The surface covered by the binder was mostly helical, with adjoining loops and strand residues, and it mixed hydrophobic side chains with charged and polar ones. It belonged to HslU (LapA), the ATP-binding subunit of the ATP-dependent Hsl protease of Pseudomonas, of which this sequence may be a single domain. The binder was an antibody Fv. All structures and binding outcomes described here were predicted, and none was measured.

Target: MSKIASPVSQARDSYELVGRRIQRLIAAPGVQKVQVVTVARNDDESPEAWQQVLQEIEDTSGVRMERLESGAVRIGWREYCEA

Starting design: VH: EVQLVESGGGLVQPGGSLRLSCEASEISFGFYGMNWVRQAPGKGLEWVSIIFLFSFTEYADSVKGRFTISRDNSKNTMYLQMNSLRAEDTAVYYCARSDFAGLLDFWGQGTLVTVSS VL: QSVLTQPPSVSAAPGQKVTISCSGSSSNIGYEYVSWYQQLPGTAPKLLIYDNDERPSGIPDRFSGSKSGTSATLGITGLQTGDEADYYCGTYDQIDLYSVFGGGTKLTVL

Predicted starting complex, target first:
Amino acid sequence: MSKIASPVSQARDSYELVGRRIQRLIAAPGVQKVQVVTVARNDDESPEAWQQVLQEIEDTSGVRMERLESGAVRIGWREYCEA
Amino acid sequence: EVQLVESGGGLVQPGGSLRLSCEASEISFGFYGMNWVRQAPGKGLEWVSIIFLFSFTEYADSVKGRFTISRDNSKNTMYLQMNSLRAEDTAVYYCARSDFAGLLDFWGQGTLVTVSS
Amino acid sequence: QSVLTQPPSVSAAPGQKVTISCSGSSSNIGYEYVSWYQQLPGTAPKLLIYDNDERPSGIPDRFSGSKSGTSATLGITGLQTGDEADYYCGTYDQIDLYSVFGGGTKLTVL
Repeated sequence: MSKIASPVSQARDSYELVGRRIQRLIAAPGVQKVQVVTVARNDDESPEAWQQVLQEIEDTSGVRMERLESGAVRIGWREYCEA
Repeated sequence: EVQLVESGGGLVQPGGSLRLSCEASEISFGFYGMNWVRQAPGKGLEWVSIIFLFSFTEYADSVKGRFTISRDNSKNTMYLQMNSLRAEDTAVYYCARSDFAGLLDFWGQGTLVTVSS
Repeated sequence: QSVLTQPPSVSAAPGQKVTISCSGSSSNIGYEYVSWYQQLPGTAPKLLIYDNDERPSGIPDRFSGSKSGTSATLGITGLQTGDEADYYCGTYDQIDLYSVFGGGTKLTVL
């Protein structure tokens, strides 16, 4: 039986996993050029971590987030927001 | 154009504390990495710390446990809290923005920190 | 002691060519992309070369970069007195999120 992490540690790990995945998607050269990306939660990601990450993005100045009917979110900044 | 402006440098005694700020003037820090890089007088560049969204931070071994990087993306401002300062922390501190490939594509003009009795 | 080794200084006359080396190891230059930064006297550094050999917009093509094995090279042709600066190579570890710089090379244009 693997070691069971504490609830706080598991929540932090889940948040970091989601956050890192989104950062890497945003970092892609094509995405940086157009400054918009559409992302969705992966099945293996915590819904709570996902919502936490989206809340932090939504609180970021100069960023626009749109929820899509598919459940994905479109995140845009700078050039996308000004167009 | 992104412009980065550092502030908060000054003279401080060993063991003291100082808080540096870096403000962007045009766009949010958003999804870019924000870095501190320092340069001691007459010396080369030394990377100090980076912060991304989602509490992703990393520090050079020489400052771990003493320095804390943070950001307030709603204000386009990044901070470096420097505690337990030592003479070897004397340097010009630059803030620099990186893309996710780690390229430091925009730099501020720097703020001088002097740690001396 | 820098992980990335650069000569402390190089010099050449205006109009000449110079190269600046950056020596590392298989765990840094051999593994990761190399960038170069220019620091003019009394100013902040600026990005000069990225991804081993790419130039940002606004950098003239007389600046070039290359990488072979565990070494990288910055080439500058048609030297101008305004090129007199310190030059730094750097790498970035995307897994562990830290950057490393070379010790810097002072270019003197005589």

The prefixes H: and L: mark the binder's heavy and light chains, each numbered sequentially, and unprefixed residues belong to the target. Each candidate was made from and compared with the reference, the best design up to that point.

The first candidate modeled was H:F56→N, and it appeared to leave binding about the same. In CDR-H2, the phenylalanine had lain against E16, G19, R20 and Q23. The asparagine could not be placed reliably, but the result suggested that the ring was dispensable. The starting design remained the reference.

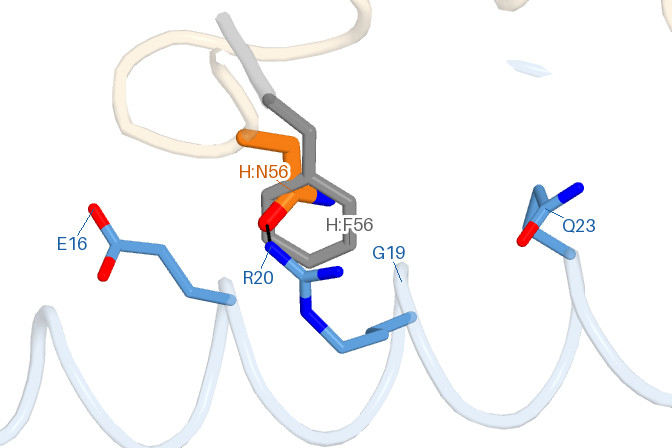
H:F56→N beside E16, G19, R20 and Q23, with the old side chain gray, the new one orange and target residues blue. In every panel, a dashed line is a polar contact in that particular model; the text counts only contacts that most of the models share.

Modeling suggested that H:F31→I with L:L97→I did not appreciably change binding. H:F31 in CDR-H1 had occupied a hydrophobic patch of I26, I57, V63, I75 and W77, while L:L97 in CDR-L3 grazed R20. Isoleucine may have preserved enough hydrophobic character, although the pose was uncertain. Neither change was kept.

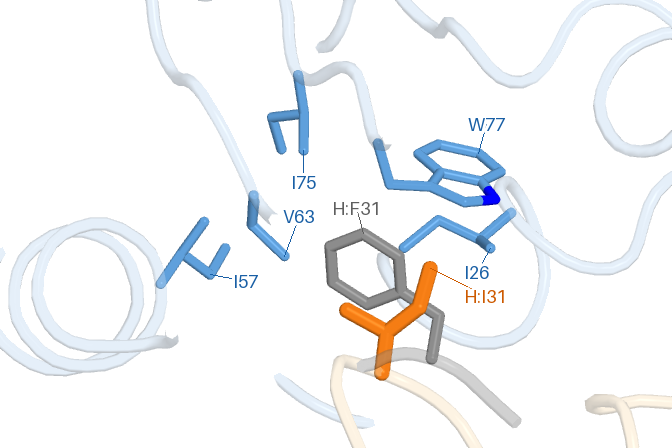
H:F31→I with I26, I57, V63, I75 and W77.

As predicted, H:F56→L with H:F100→L would make binding stronger, and this candidate became the reference. H:L56 retained R20 and Q23 but gave up E16 and G19. In CDR-H3, H:L100 retained I26 and A27 and exchanged Q23 for Q32 and W77. Smaller hydrophobic side chains may have fitted better, but neither change was tested alone.

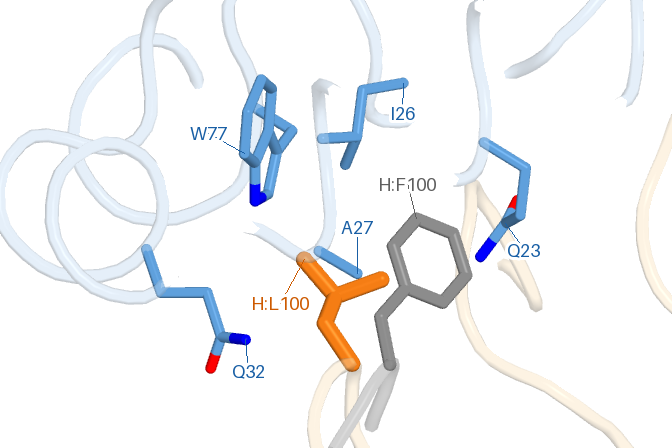
H:F100→L with Q23, I26, A27, Q32 and W77, the old binder overlaid on the new pose.

Calculations indicated that H:F52→N with H:L56→F strongly disfavored complex formation. Both original residues had rested on Q23, with H:L56 also on R20, and no dependable pose emerged. Phenylalanine at H:56 had been tolerated at the start, so losing the H:F52 ring plausibly added to any cost of the reversion.

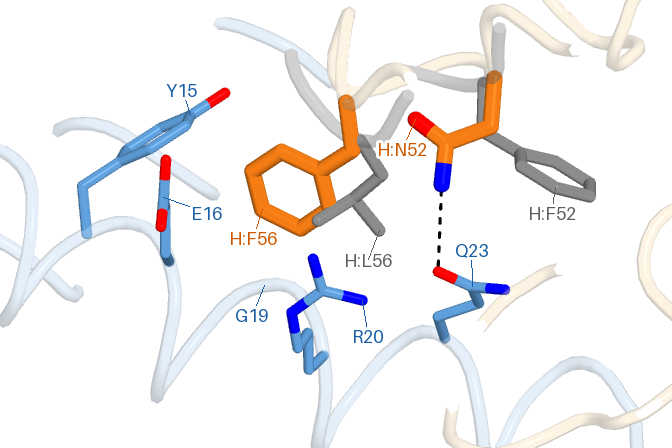
H:L56→F and H:F52→N with Y15, E16, G19, R20 and Q23.

Predicted affinity after H:F31→L with H:L56→E stood far below that of the reference. The changes altered the residue on the I26 and W77 patch and put a charge where leucine had covered R20 and Q23. Glutamate might in principle pair with R20, but the pose was too uncertain to show this or to explain the loss.

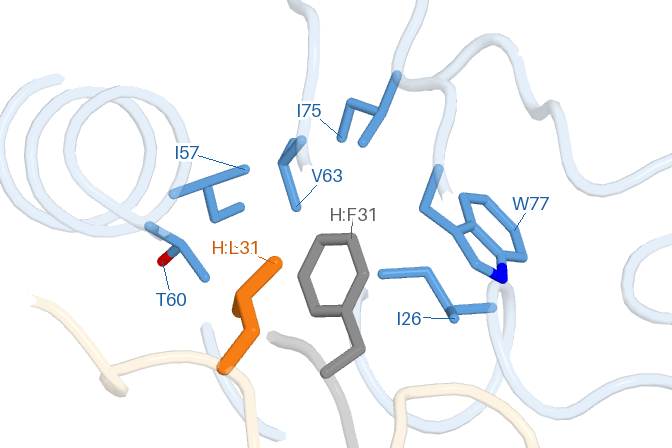
H:F31→L with I26, I57, T60, V63, I75 and W77.

H:S28→N with H:L53→R was computed to be unfavorable for binding. The serine had hydrogen-bonded to the S61 backbone, and the leucine had leaned on E56 and T60. The new contacts were unresolved, so nothing showed that arginine could exploit the nearby acid.

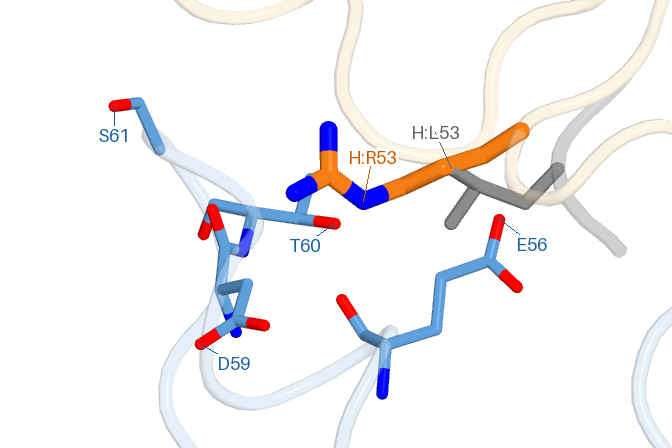
H:L53→R with E56, D59, T60 and S61, overlaid on the reference pose.

When H:F54→Y and H:A101→F were modeled together, they appeared to impair binding severely. H:F54 had sat between helices, among Y15, G19, I22, V53, E56 and I57, with a backbone hydrogen bond to E56. H:A101 had only brushed Q32. A hydroxyl may be hard to bury in that groove, but there was no trustworthy pose, and the added bulk at H:101 could also have mattered.

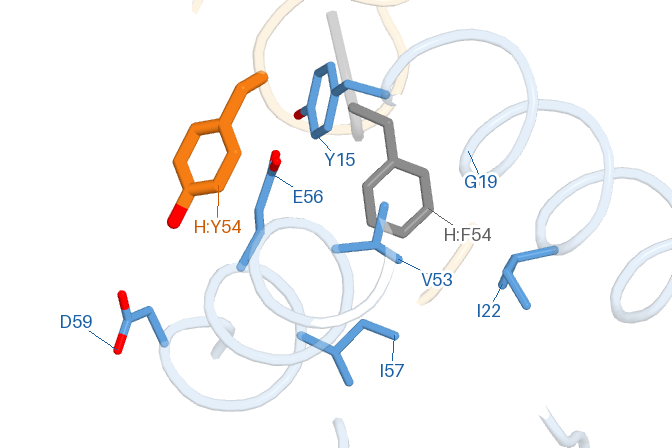
H:F54→Y with Y15, G19, I22, V53, E56, I57 and D59, overlaid on the reference pose.

The model suggested that H:G30→Y greatly loosened binding. The glycine had lightly touched T60, S61 and V63. Although the candidate could not be positioned with confidence, a large ring probably lacked room so close to this loop.

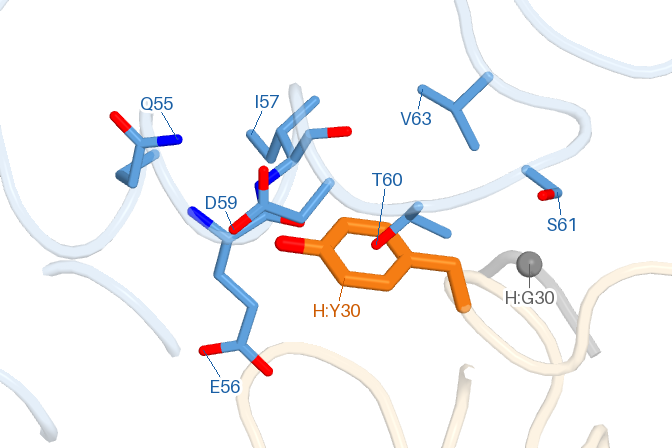
H:G30→Y near E56, T60, S61 and V63, overlaid on the reference pose.

By prediction, H:F52→Y with H:F54→Y would make binding weaker. The pose shifted, with H:Y52 still on Q23. H:Y54 kept its E56 contacts and hydrogen-bonded to D59, but left Y15, G19, I22, V53 and I57. The new polar bond apparently did not repay the lost burial.

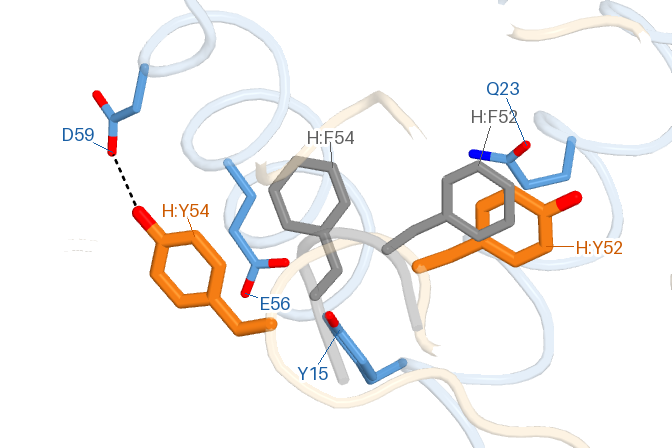
H:F54→Y and H:F52→Y with Y15, Q23, E56 and D59, the old binder overlaid on the new pose.

In the calculations, H:F54→V with L:I95→F disfavored complex formation. Valine reached only E56, and neighboring H:L53 lost E56 and T60. L:F95 made a backbone hydrogen bond to R24, which isoleucine had merely skimmed. Valine was probably too short to fill the groove.

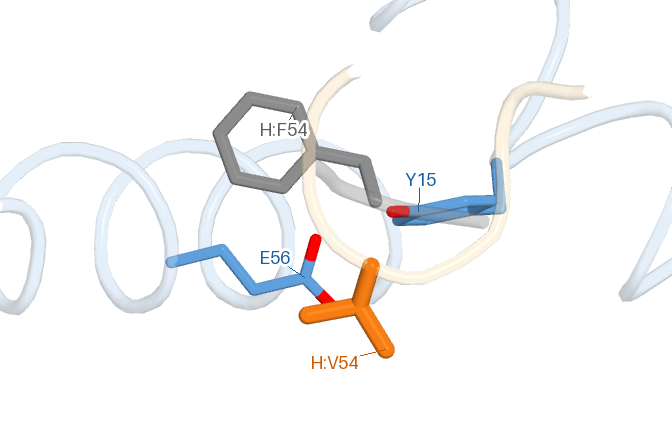
H:F54→V with Y15 and E56, the old binder overlaid on the new pose.

Computed affinity after H:F29→N stood above that of the reference, and the change was carried forward. The phenylalanine had made no steady contact, whereas asparagine hydrogen-bonded to S61 and lay against G62. H:G30 gained a backbone-to-backbone bond with S61 as H:S28 lost its own bond there, and L:Q94 gained a backbone bond to Q23. A small polar side chain seemed to suit this polar loop.

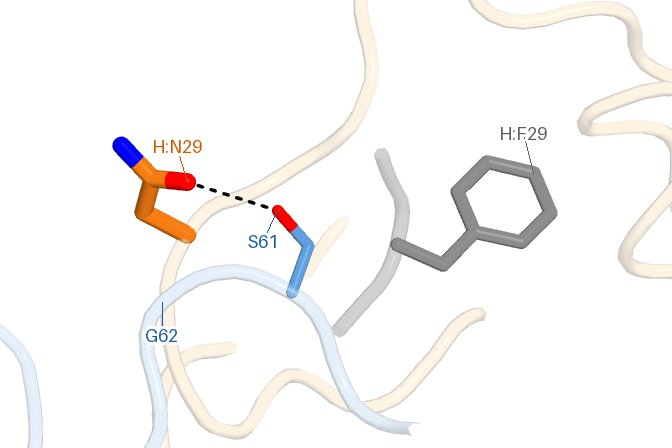
H:F29→N with S61 and G62, the old binder overlaid on the new pose.

H:L56→Q with H:L100→H was predicted to be highly unfavorable. H:Q56 kept R20 but lost Q23, and H:H100 touched Q32 instead of I26. The bond from L:Q94 to Q23 and a salt bridge from L:D96 to R24 also disappeared. The polar pair presumably replaced the leucines' hydrophobic packing poorly.

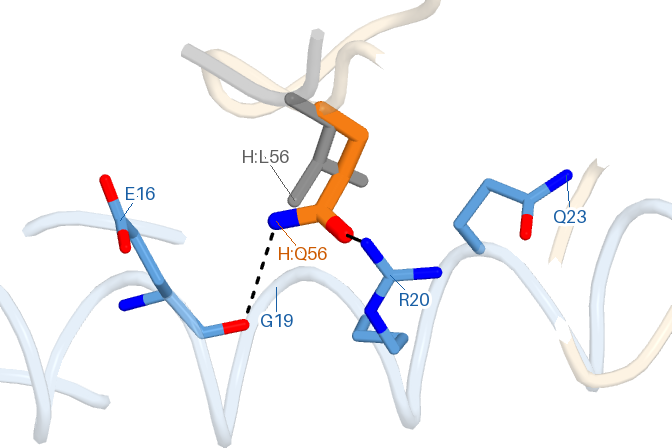
H:L56→Q with E16, G19, R20 and Q23.

The next candidate modeled, H:F54→M with L:L97→T, appeared to impair binding. Methionine stayed in the groove and gained Y15, but missed I22 and I57. Threonine gave up the leucine's packing on Q23, and its CDR-L3 neighbors lost contacts with Q23 and R24, including the salt bridge. Either site could have accounted for the decline.

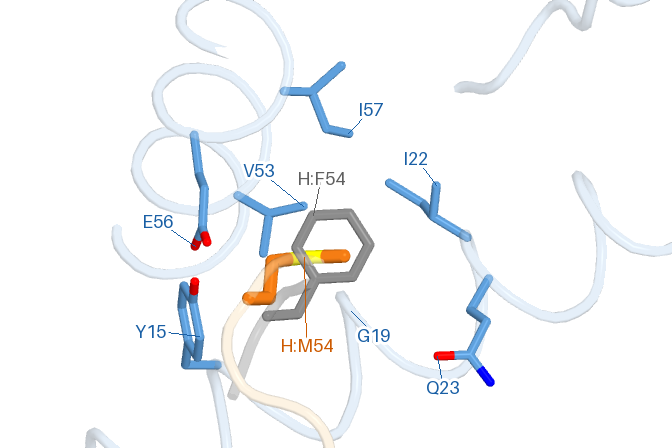
H:F54→M with Y15, G19, I22, Q23, V53, E56 and I57.

The modeled complex suggested that H:F54→Y with L:Y33→N loosened binding. In a shifted pose, H:Y54 retained only the backbone bond to E56. L:N33 met P29 and hydrogen-bonded to Q32, where tyrosine had made no steady contact. Those gains seemed too small to offset leaving the groove.

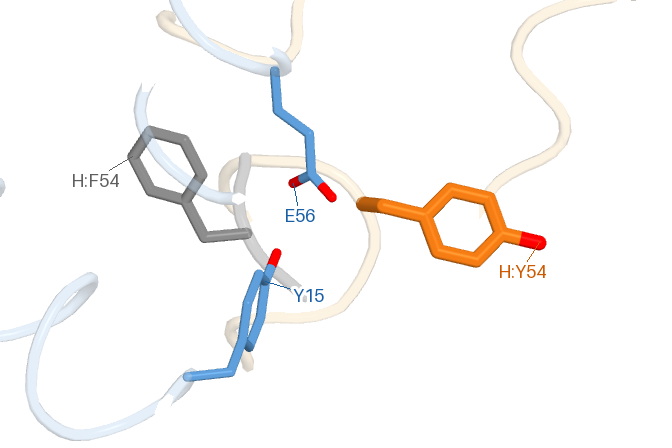
H:F54→Y with Y15 and E56, the old binder overlaid on the new pose.

On this prediction, H:L53→V with L:L97→F would weaken binding. L:F97 extended the leucine's Q23 contact to R20 and R24, but L:Q94 lost its bond to Q23. H:V53 touched T60 instead of E56, and the backbone bond of H:F54 moved from E56 to Y15. Broader packing may not have compensated for the disturbed hydrogen bonds.

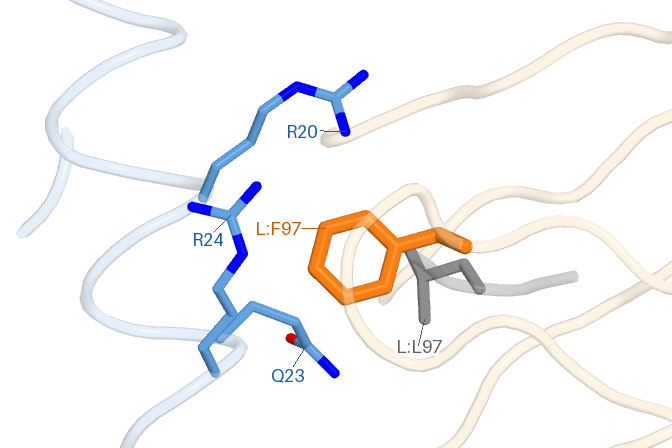
L:L97→F with R20, Q23 and R24.

Calculations indicated that L:N28→I with L:Q94→Y strongly favored complex formation, and both entered the reference. L:Y94 kept the backbone bond to Q23, gave up glutamine's bond to the A27 backbone, and spread from A27 onto A28 and P29. H:A101 gained a backbone bond to Q32. Position L:28 made no steady contact before or after, so the ring covering these small nonpolar residues was the likelier cause, though it was not isolated.

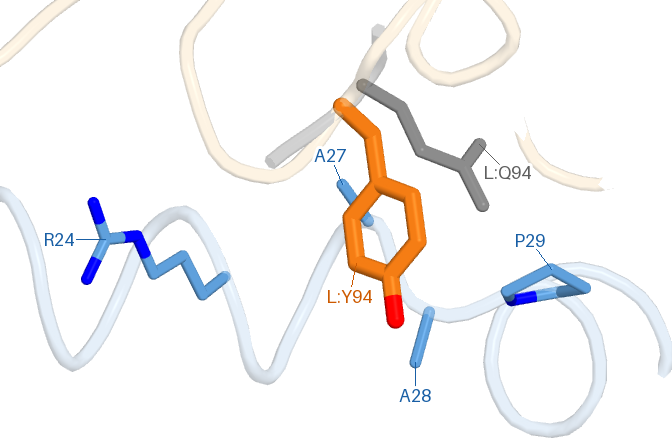
L:Q94→Y with R24, A27, A28 and P29.

Expected affinity after H:L53→T with L:Y94→N stood far below that of the reference. Asparagine lost the tyrosine's contacts and scarcely reached R24. Threonine contacted T60 in place of E56, and H:F54 lost Y15 and I22. This was consistent with a role for the L:Y94 ring, though both changes may have contributed.

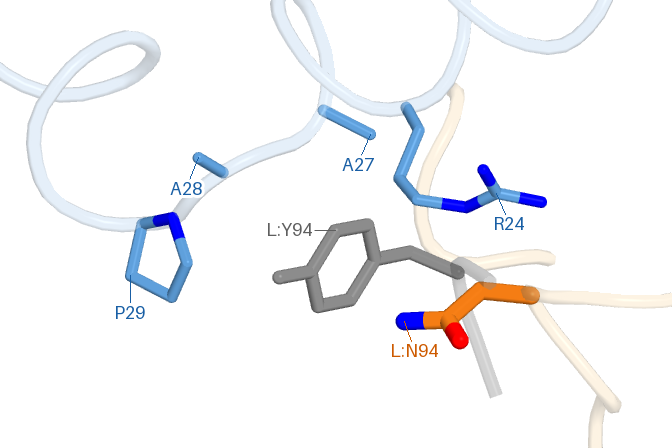
L:Y94→N with R24, A27, A28 and P29.

The best design carried H:F29→N, H:F56→L, H:F100→L, L:N28→I and L:Q94→Y. It was predicted to bind far better than the start, with a confidently modeled interface.

Final design: VH: EVQLVESGGGLVQPGGSLRLSCEASEISNGFYGMNWVRQAPGKGLEWVSIIFLFSLTEYADSVKGRFTISRDNSKNTMYLQMNSLRAEDTAVYYCARSDLAGLLDFWGQGTLVTVSS VL: QSVLTQPPSVSAAPGQKVTISCSGSSSIIGYEYVSWYQQLPGTAPKLLIYDNDERPSGIPDRFSGSKSGTSATLGITGLQTGDEADYYCGTYDYIDLYSVFGGGTKLTVL

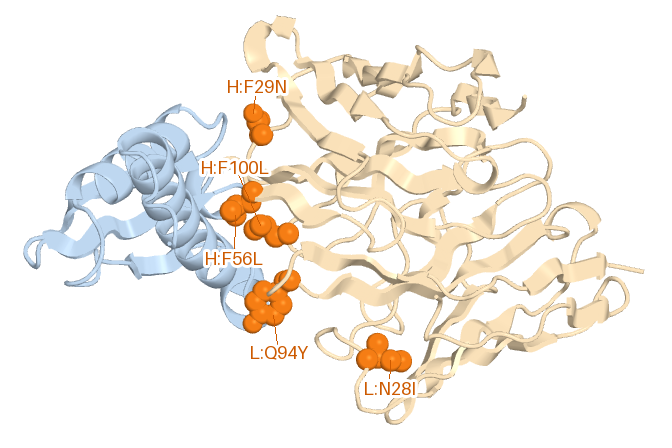
The final complex, with the target pale blue, the binder pale orange and side chains that differ from the start as orange spheres.

Overall, the predictions favored a hydrophobic center: phenylalanine at H:54 in the groove between helices, leucines at H:53, H:56 and H:100, and phenylalanine at H:52. They also favored a hydrophobic residue at H:31 on the I26 and W77 patch, where phenylalanine was retained and isoleucine seemed tolerated. At the edges they favored asparagine at H:29 and glycine at H:30 against the S61 loop, and tyrosine at L:94 over A27 to P29. In the final model, acids at H:58 and L:96 paired with R20 and R24.

The predictions argued against bulk at H:30, against exchanging the central leucines for polar or charged residues, and against tyrosine, valine or methionine at H:54. Because most changes came in pairs, the most direct evidence was for a small hydrogen-bonding side chain at H:29 and for keeping H:30 small.